# Side-chain substitutions in a minibinder against a Psychromonas transcription elongation factor

A glutamate flanked by leucines, one helical turn away on either side, marked the site studied on this transcription elongation factor from Psychromonas. Basic and polar residues lay nearby, along with strands and loops. The binder was a helical protein of 75 residues.

Target sequence: MNKIQLHQQLMVHLQQLLDNAKAAAKRAHETATSEENIAENKYDTLALEAAYLAQGQSQRVTQCQADIDACINLPLGKSSIVELGAVIVLLDQHDQAKYLLICPVAGGMKLQWGEHVIQVVTPQSPIGAAVFKQPVNQEISMTIAGKSQHYEILQII

Starting binder sequence: SEEFERRFYRQFYEFLEELKRFPRVFRLMEQDGELEEEFEEIIIEFLAEGYDYYQEFIQRVFDLLEELIQRLRRQ

Co-folded model of the target and the binder:
């Protein structure tokens, strides 16, 4: 798997989220504005809930587009430190490998890196903040909810 | 880490405030254990794994809300 193919996976998933948001916004808008009976049922709380849902879906469409814009020019070049666009391999305290892609958004999204699942993280997440700008072989310790987590950066791709 | 937790919990509490705007839907979700369990799984996944991708979380929640609204319209 090369990083161009990984970036394409990311953009396909982001586009799917946008397309889903647009379809949902269209359905919610049609529900909120179906029809003539809305004026006759101005105290119908389901019509109000449908209108609120439509507004929320429209806001989601805007944010999904912004996420695409944030990732469309993701740097794919090699770096000696963890930067945006880096693929990193972490070894956890149980000797299990974790594969991460560092992105400005889309934290938690899961993609494929060869036979492995790779998880998108942002620099603002606990693990993303800990690894950001660090070199290979850096040992990382963090505490989440009182539990210690230990990692080593094995590779930056 | 404390700043991340504060931001994350604020987004979660803002989401809870939005649910209060759907009182009939919220009550139906409380009475339907399958839907409540699905919602709890989404929240637990976000909290346990430290995910911060709000759009995927919001999509799953809004899909549930749309489903519940359609169920109420059919009654």

Every structure and every effect on binding described here was computed, and none was measured. Each candidate carried one substitution in the binder and was compared with the baseline, the best design up to that point. The starting design, which was the first baseline, could not be placed reliably on the target, so its contacts were unknown.

1. The first candidate changed phenylalanine 22 to histidine, in a binder loop whose contacts were undefined. Its predicted binding paralleled that of the baseline, which was retained. The position of His22 was equally uncertain, but one flat aromatic ring may have stood in for another despite the added polarity.

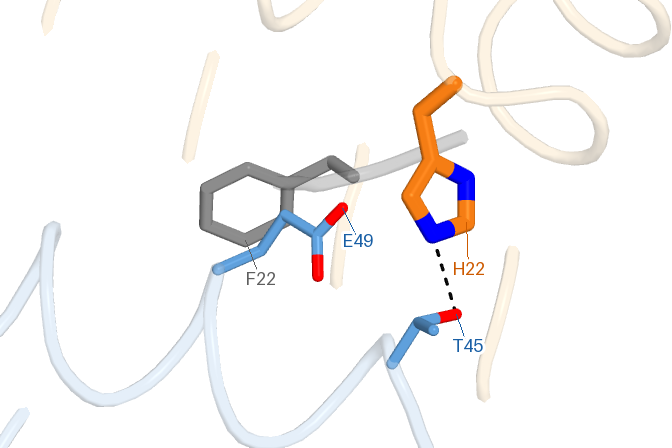
Phenylalanine 22 to histidine near target Thr45 and Glu49, with the old binder overlaid on the new pose, the old side chain gray, the new one orange and target residues blue. Throughout, dashed lines are the polar contacts of just the one model drawn; the text follows the consensus of the predictions, so the two can differ.

2. Glycine 50 to arginine put a long, charged side chain into a loop with no known target partner. The substitution impaired predicted binding and was dropped. No dependable contacts emerged to explain this, although glycine permits backbone turns that are difficult for arginine.

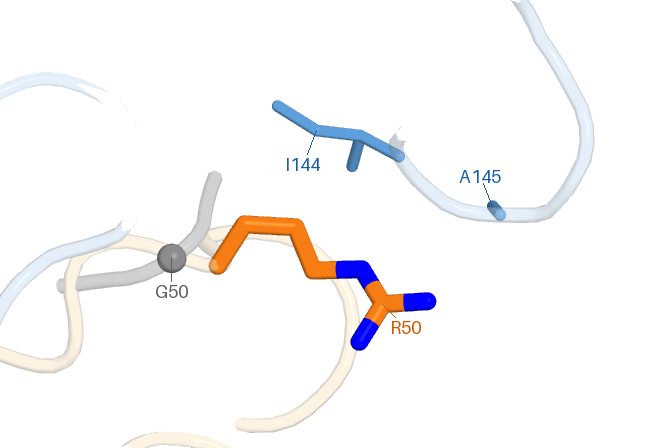
Glycine 50 to arginine, with target Ile144 and Ala145.

3. Valine 25 to lysine altered the binder's second helix, where no contacts had been established. This variant was expected to bind less tightly than the baseline and was set aside. Its placement remained unclear; a charge may have been unwelcome where a compact hydrophobic group had been.

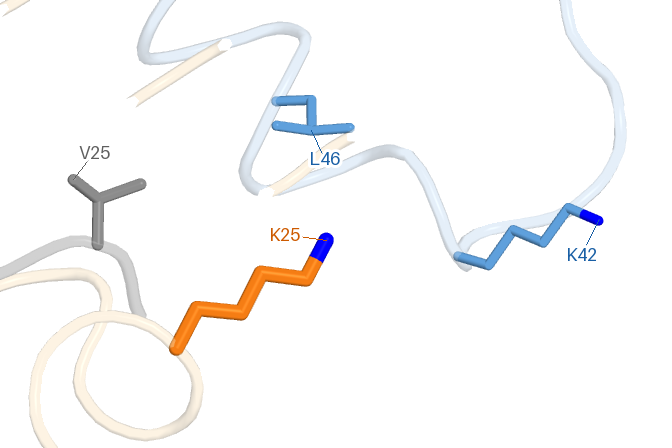
Valine 25 to lysine, overlaid on the new pose, with target Lys42 and Leu46.

4. Glutamate 66 to arginine reversed a charge on the fourth helix, at a residue whose partners were unknown. In modelled binding the variant underperformed the baseline and was discarded. The complex stayed unresolved, leaving open whether losing the acid or gaining the base mattered more.

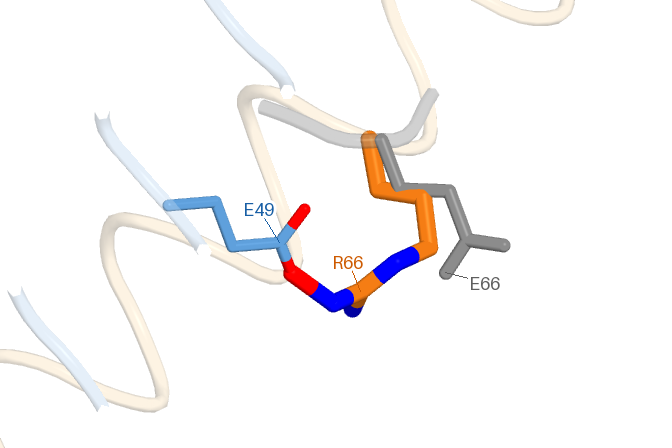
Glutamate 66 to arginine, overlaid on the new pose, with target Glu49.

5. Arginine 21 to leucine removed a charge from the first helix, at a position with no assigned contacts. It had no appreciable effect on predicted binding, and the baseline stood. Leu21 could not be located against the target either, but the positive charge appeared dispensable in this background.

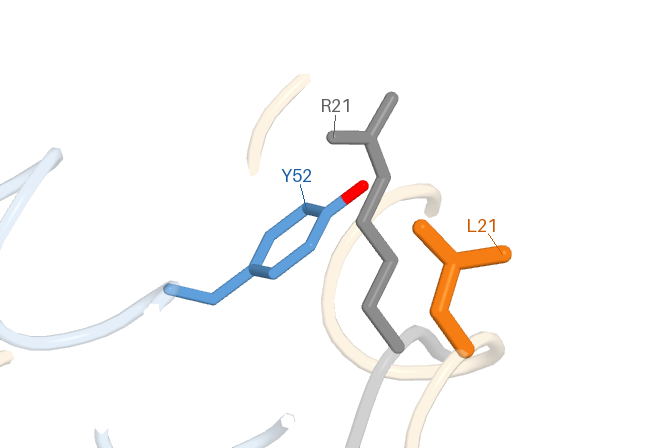
Arginine 21 to leucine, with target Tyr52.

6. Arginine 21 to valine put a shorter, branched side chain at the same position. This candidate was expected to bind about as well as the baseline and was not adopted. No clear interface formed. With leucine, valine and arginine all comparable, the position seemed tolerant of both length and charge.

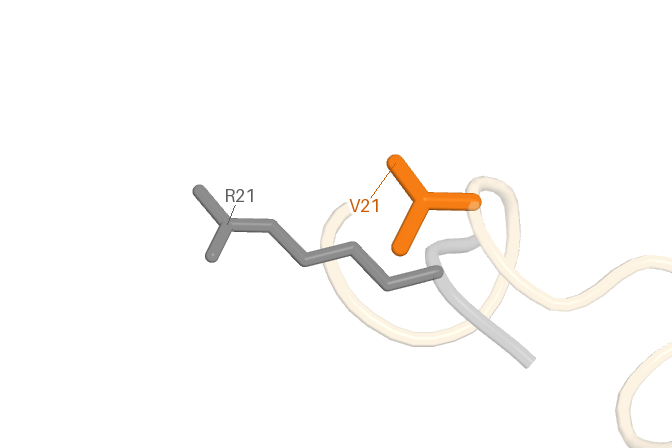
Valine replacing arginine 21, overlaid on the new pose, with no target residue close enough to be drawn.

7. Isoleucine 69 to lysine introduced a charge on the fourth helix, replacing a residue whose contacts were undetermined. Predicted binding fell short of the baseline, so isoleucine stayed. The model offered no trustworthy contacts, though the loss of a hydrophobic packing surface was a plausible cause.

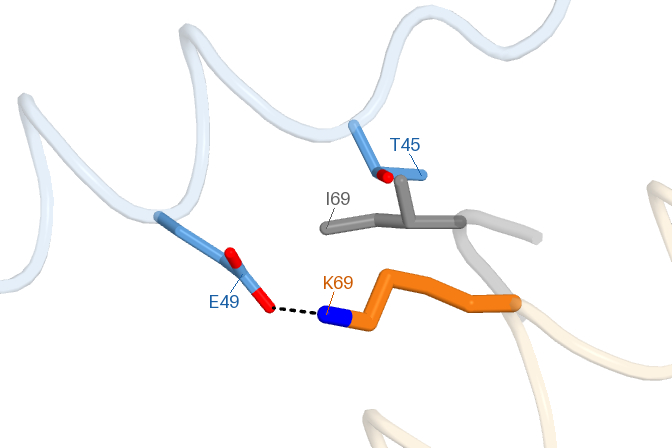
Isoleucine 69 to lysine, overlaid on the new pose, with target Thr45 and Glu49.

8. Phenylalanine 22 to isoleucine exchanged the loop's ring, still without known partners, for a branched aliphatic group. The exchange impaired computed binding and was rejected. The geometry was again uncertain, but the tolerance of histidine suggested that ring shape counted for more than hydrophobicity alone.

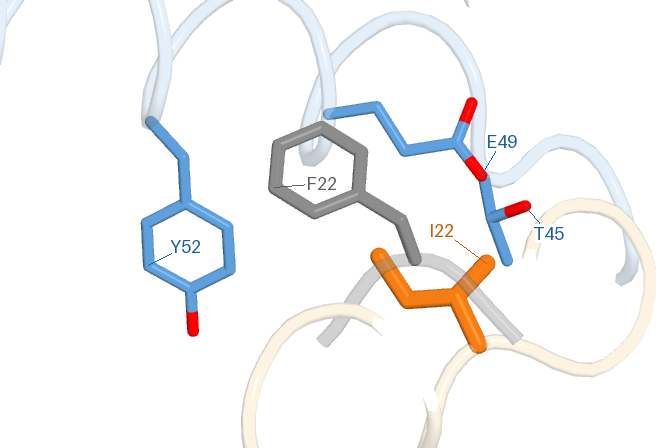
Phenylalanine 22 to isoleucine, overlaid on the new pose, with target Thr45, Glu49 and Tyr52.

9. Phenylalanine 62 to serine reduced a large side chain on the fourth helix, of undefined contacts, to a small polar one. The variant was expected to bind more weakly, and the baseline was kept. Ser62 had no reliable placement, but it would have offered little nonpolar surface for packing.

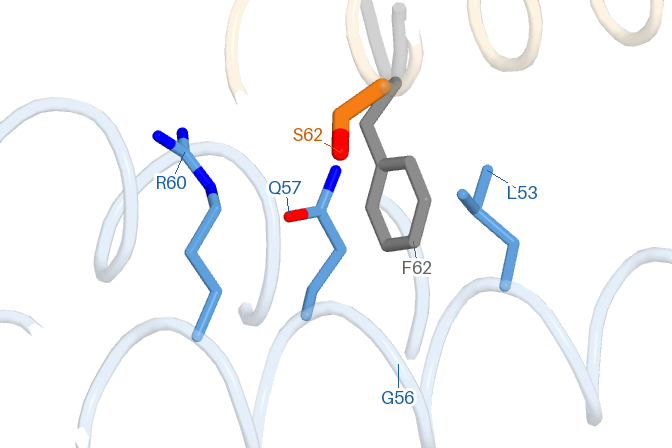
Phenylalanine 62 to serine, with target Leu53, Gly56, Gln57 and Arg60.

10. Phenylalanine 62 to methionine replaced the same ring with a flexible, sulfur-containing chain. Modelled binding roughly matched the baseline, which remained in place. Although the contacts were still unknown, the contrast with serine suggested that nonpolar bulk mattered here and aromaticity was optional.

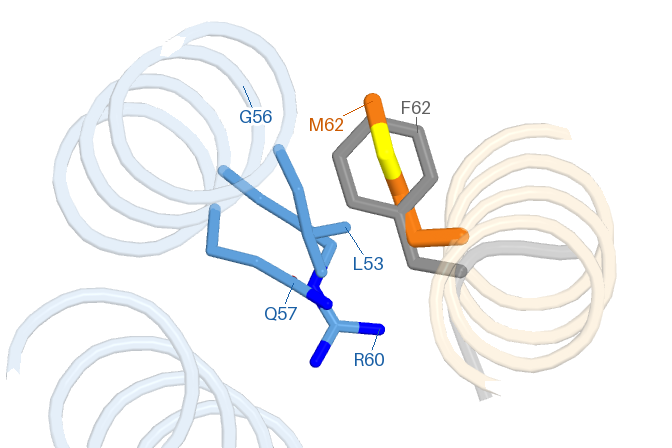
Phenylalanine 62 to methionine, with target Leu53, Gly56, Gln57 and Arg60.

11. Glutamate 66 to methionine swapped the acid, whose partners remained unassigned, for a neutral chain of similar length. This weakened predicted binding and was not kept. The binder's orientation was still in doubt, but methionine and arginine had both removed the carboxylate, the simplest explanation for their shared result.

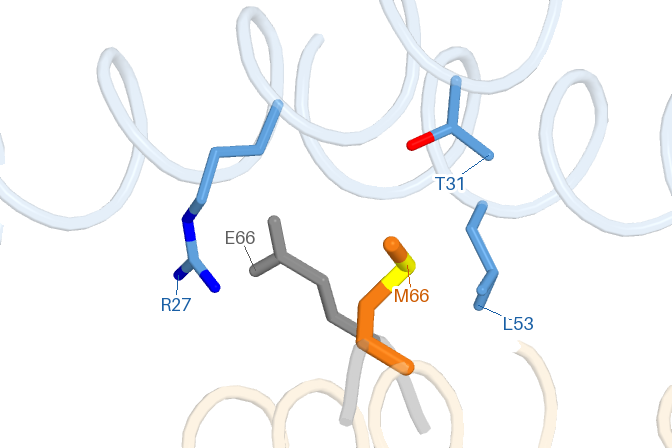
Glutamate 66 to methionine, with target Arg27, Thr31 and Leu53.

12. Phenylalanine 62 to threonine brought a hydroxyl and a methyl group to this position of unknown contacts. The candidate was predicted to bind less tightly than the baseline and was dropped. No interface could be trusted, but threonine, like serine, was probably too small and polar to replace the ring.

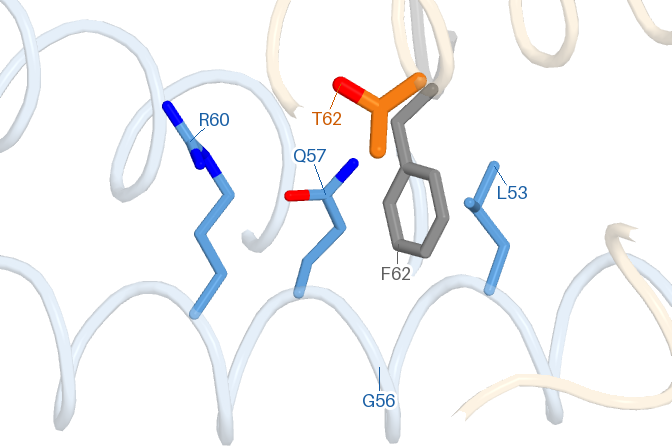
Phenylalanine 62 to threonine, with target Leu53, Gly56, Gln57 and Arg60.

13. Phenylalanine 62 to lysine supplied a long chain with a charged tip at the same position. In computed binding it underperformed the baseline, and phenylalanine stayed. Its contacts were unresolved. Since methionine had been tolerated, length alone seemed insufficient, and the side chain apparently had to be nonpolar as well.

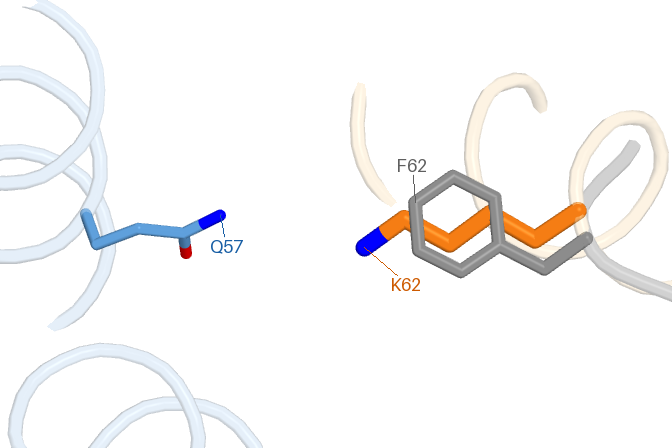
Phenylalanine 62 to lysine, overlaid on the new pose, with target Gln57.

14. Leucine 65 to arginine changed another hydrophobic residue of the fourth helix that had no established partner. It impaired predicted binding and was discarded. The model could not place Arg65 with confidence; burying its charge, in the fold or against the target, may have been costly.

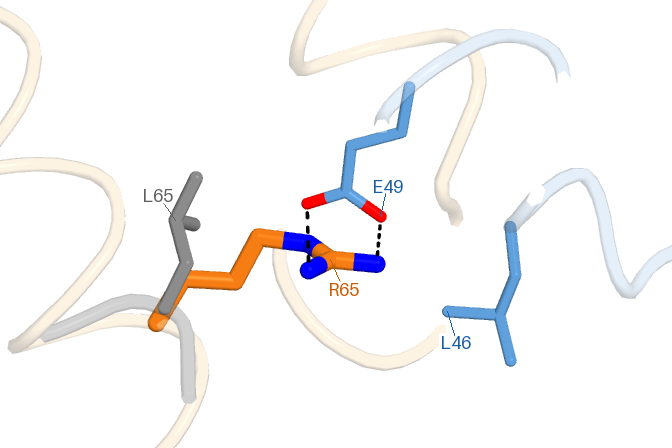
Leucine 65 to arginine, overlaid on the new pose, with target Leu46 and Glu49.

15. Isoleucine 69 to asparagine put a short, neutral amide at a position whose contacts were still undefined. The variant was expected to bind less tightly and was set aside. The arrangement remained uncertain, but similar results for a charged and a neutral polar residue pointed to a need for hydrophobic character.

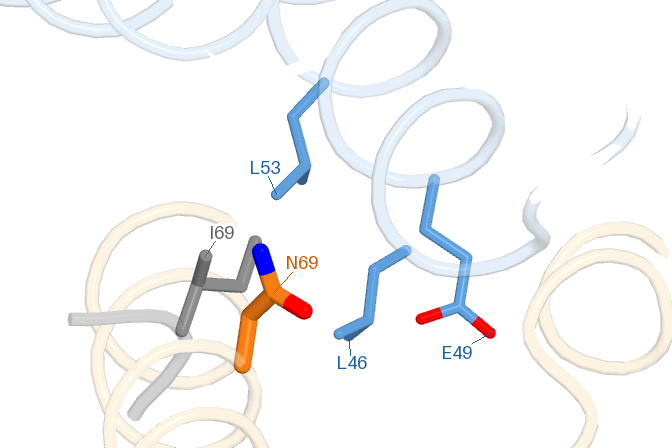
Isoleucine 69 to asparagine, with target Leu46, Glu49 and Leu53.

16. Glutamate 49 to tryptophan placed a large ring on the binder's third helix, where the acid had no known target contacts. Predicted binding paralleled the baseline, which was unchanged. Trp49 gained no dependable partner, and added aromatic surface here was apparently not enough to settle the complex.

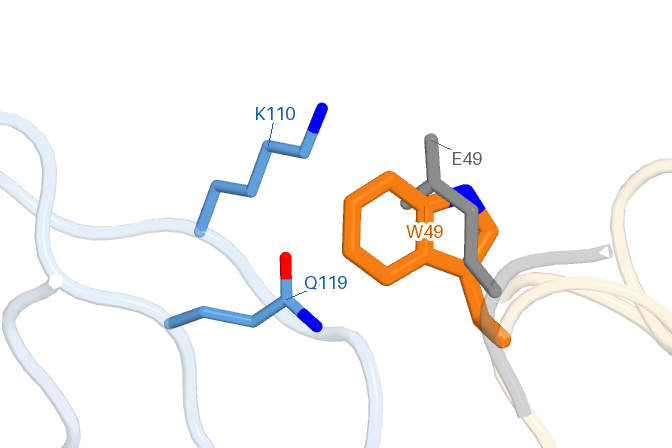
Binder glutamate 49 to tryptophan, with target Lys110 and Gln119.

17. Tyrosine 51 to proline altered the loop after the third helix, at a residue with no defined contacts. The substitution greatly improved predicted binding, and this candidate became the baseline. The binder could now be placed on the target, yet Pro51 made no consistent contact with it, so direct interactions did not explain the gain. Proline restricts the backbone and may have held the loop in a suitable shape; removing the bulky tyrosine may also have relieved an obstruction.

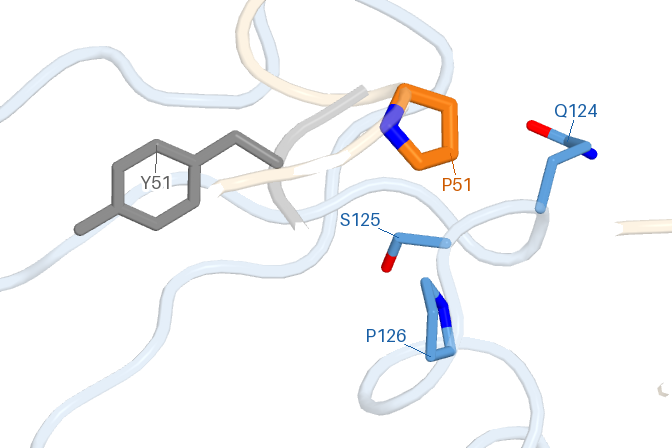
Tyrosine 51 to proline, overlaid on the new pose, with target Gln124, Ser125 and Pro126.

18. Arginine 73 to leucine was made in the Pro51 baseline, near the end of the fourth helix. The arginine had rested against target Thr31 and Leu46 and hydrogen-bonded to target Ser34. The variant was expected to bind more tightly and became the new baseline. Leu73 gave up Thr31 and Ser34, kept Leu46 and reached target Tyr43, while elsewhere binder Tyr53 gained a hydrogen bond to target Gln119. Leucine probably suited this aromatic and aliphatic patch well enough to outweigh the lost polar bond, and the distant contact may have helped.

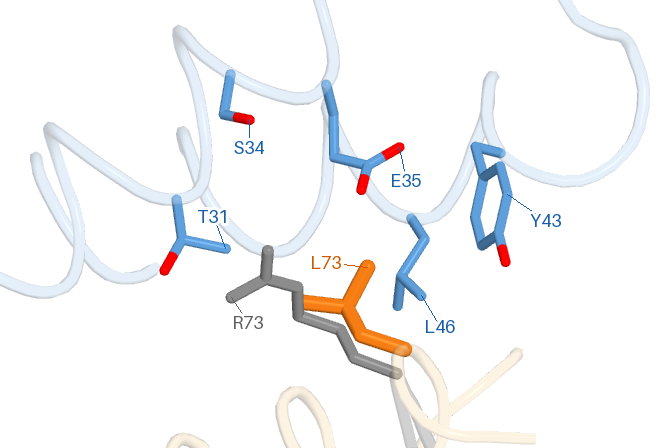
Arginine 73 to leucine, with target Thr31, Ser34, Glu35, Tyr43 and Leu46.

19. Isoleucine 58 to glutamine was made in the baseline carrying Pro51 and Leu73. The isoleucine, on the fourth helix, had lain against target Arg60. In predicted binding the variant underperformed the baseline and was rejected. Gln58 still touched Arg60, but binder Tyr53 lost its hydrogen bond to target Gln119, and binder Leu65 lost contact with target Leu53. The branched hydrophobic side chain may therefore have helped to seat the helix and adjoining loop.

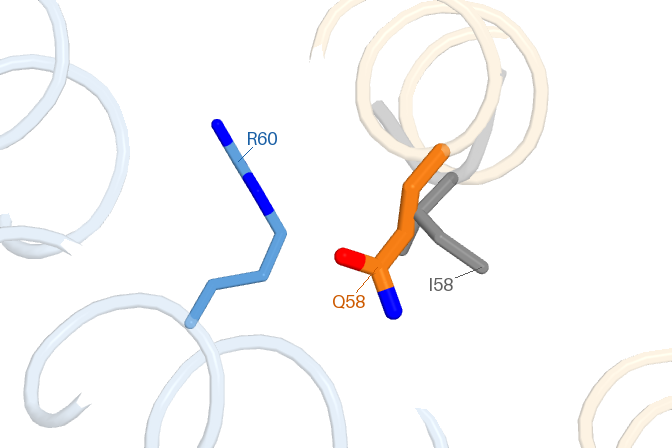
Isoleucine 58 to glutamine, with target Arg60.

The best design carried two substitutions, tyrosine 51 to proline and arginine 73 to leucine. It was predicted to bind far better than the starting design, through a confidently modelled interface.

Final binder sequence: SEEFERRFYRQFYEFLEELKRFPRVFRLMEQDGELEEEFEEIIIEFLAEGPDYYQEFIQRVFDLLEELIQRLLRQ

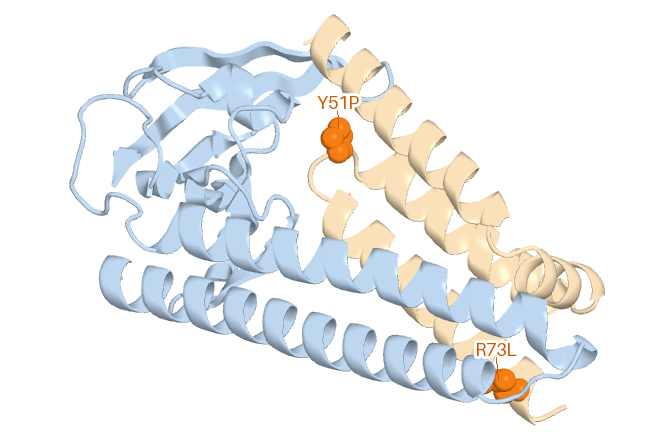
The whole final complex, with the target pale blue, the binder pale orange and the substituted side chains, Pro51 and Leu73, as orange spheres.

The predictions favored a binder that covered the target's helical leucines with nonpolar side chains. Along the fourth helix, Phe62 lay across target Leu53, Gly56, Gln57 and Arg60, and Leu65 also met Leu53. Binder Ile69, Leu72 and Leu73 gathered around target Leu46, with Leu73 extending to Tyr43, and binder Ile58 rested against Arg60. In the earlier loop, binder Phe22 contacted target Glu49, Tyr52 and Leu53.

Polar groups were favored where the target offered a specific partner. Binder Glu66 formed a salt bridge with target Arg27, which plausibly explained the preference for an acid there. The target's Glu49 accepted hydrogen bonds from the backbone of binder Arg24 and Val25. Binder Asp52, Tyr53, Gln59 and Gln70 hydrogen-bonded to target Thr122, Gln119, Arg60 and Thr31, respectively, though these binder residues were never varied.

On these predictions, the target favored a ring at binder position 22, nonpolar bulk at 62, an acid at 66, aliphatic residues at 25, 58, 65, 69 and 73, and a loop with glycine at 50 and proline at 51. Binder positions 21 and 49 appeared tolerant. Most of these preferences were observed before the binder had a reliable placement, which made their structural explanations tentative. The changes the predictions disfavored were charged or polar residues at the hydrophobic positions, isoleucine at 22, arginine at 50 and loss of the carboxylate facing target Arg27.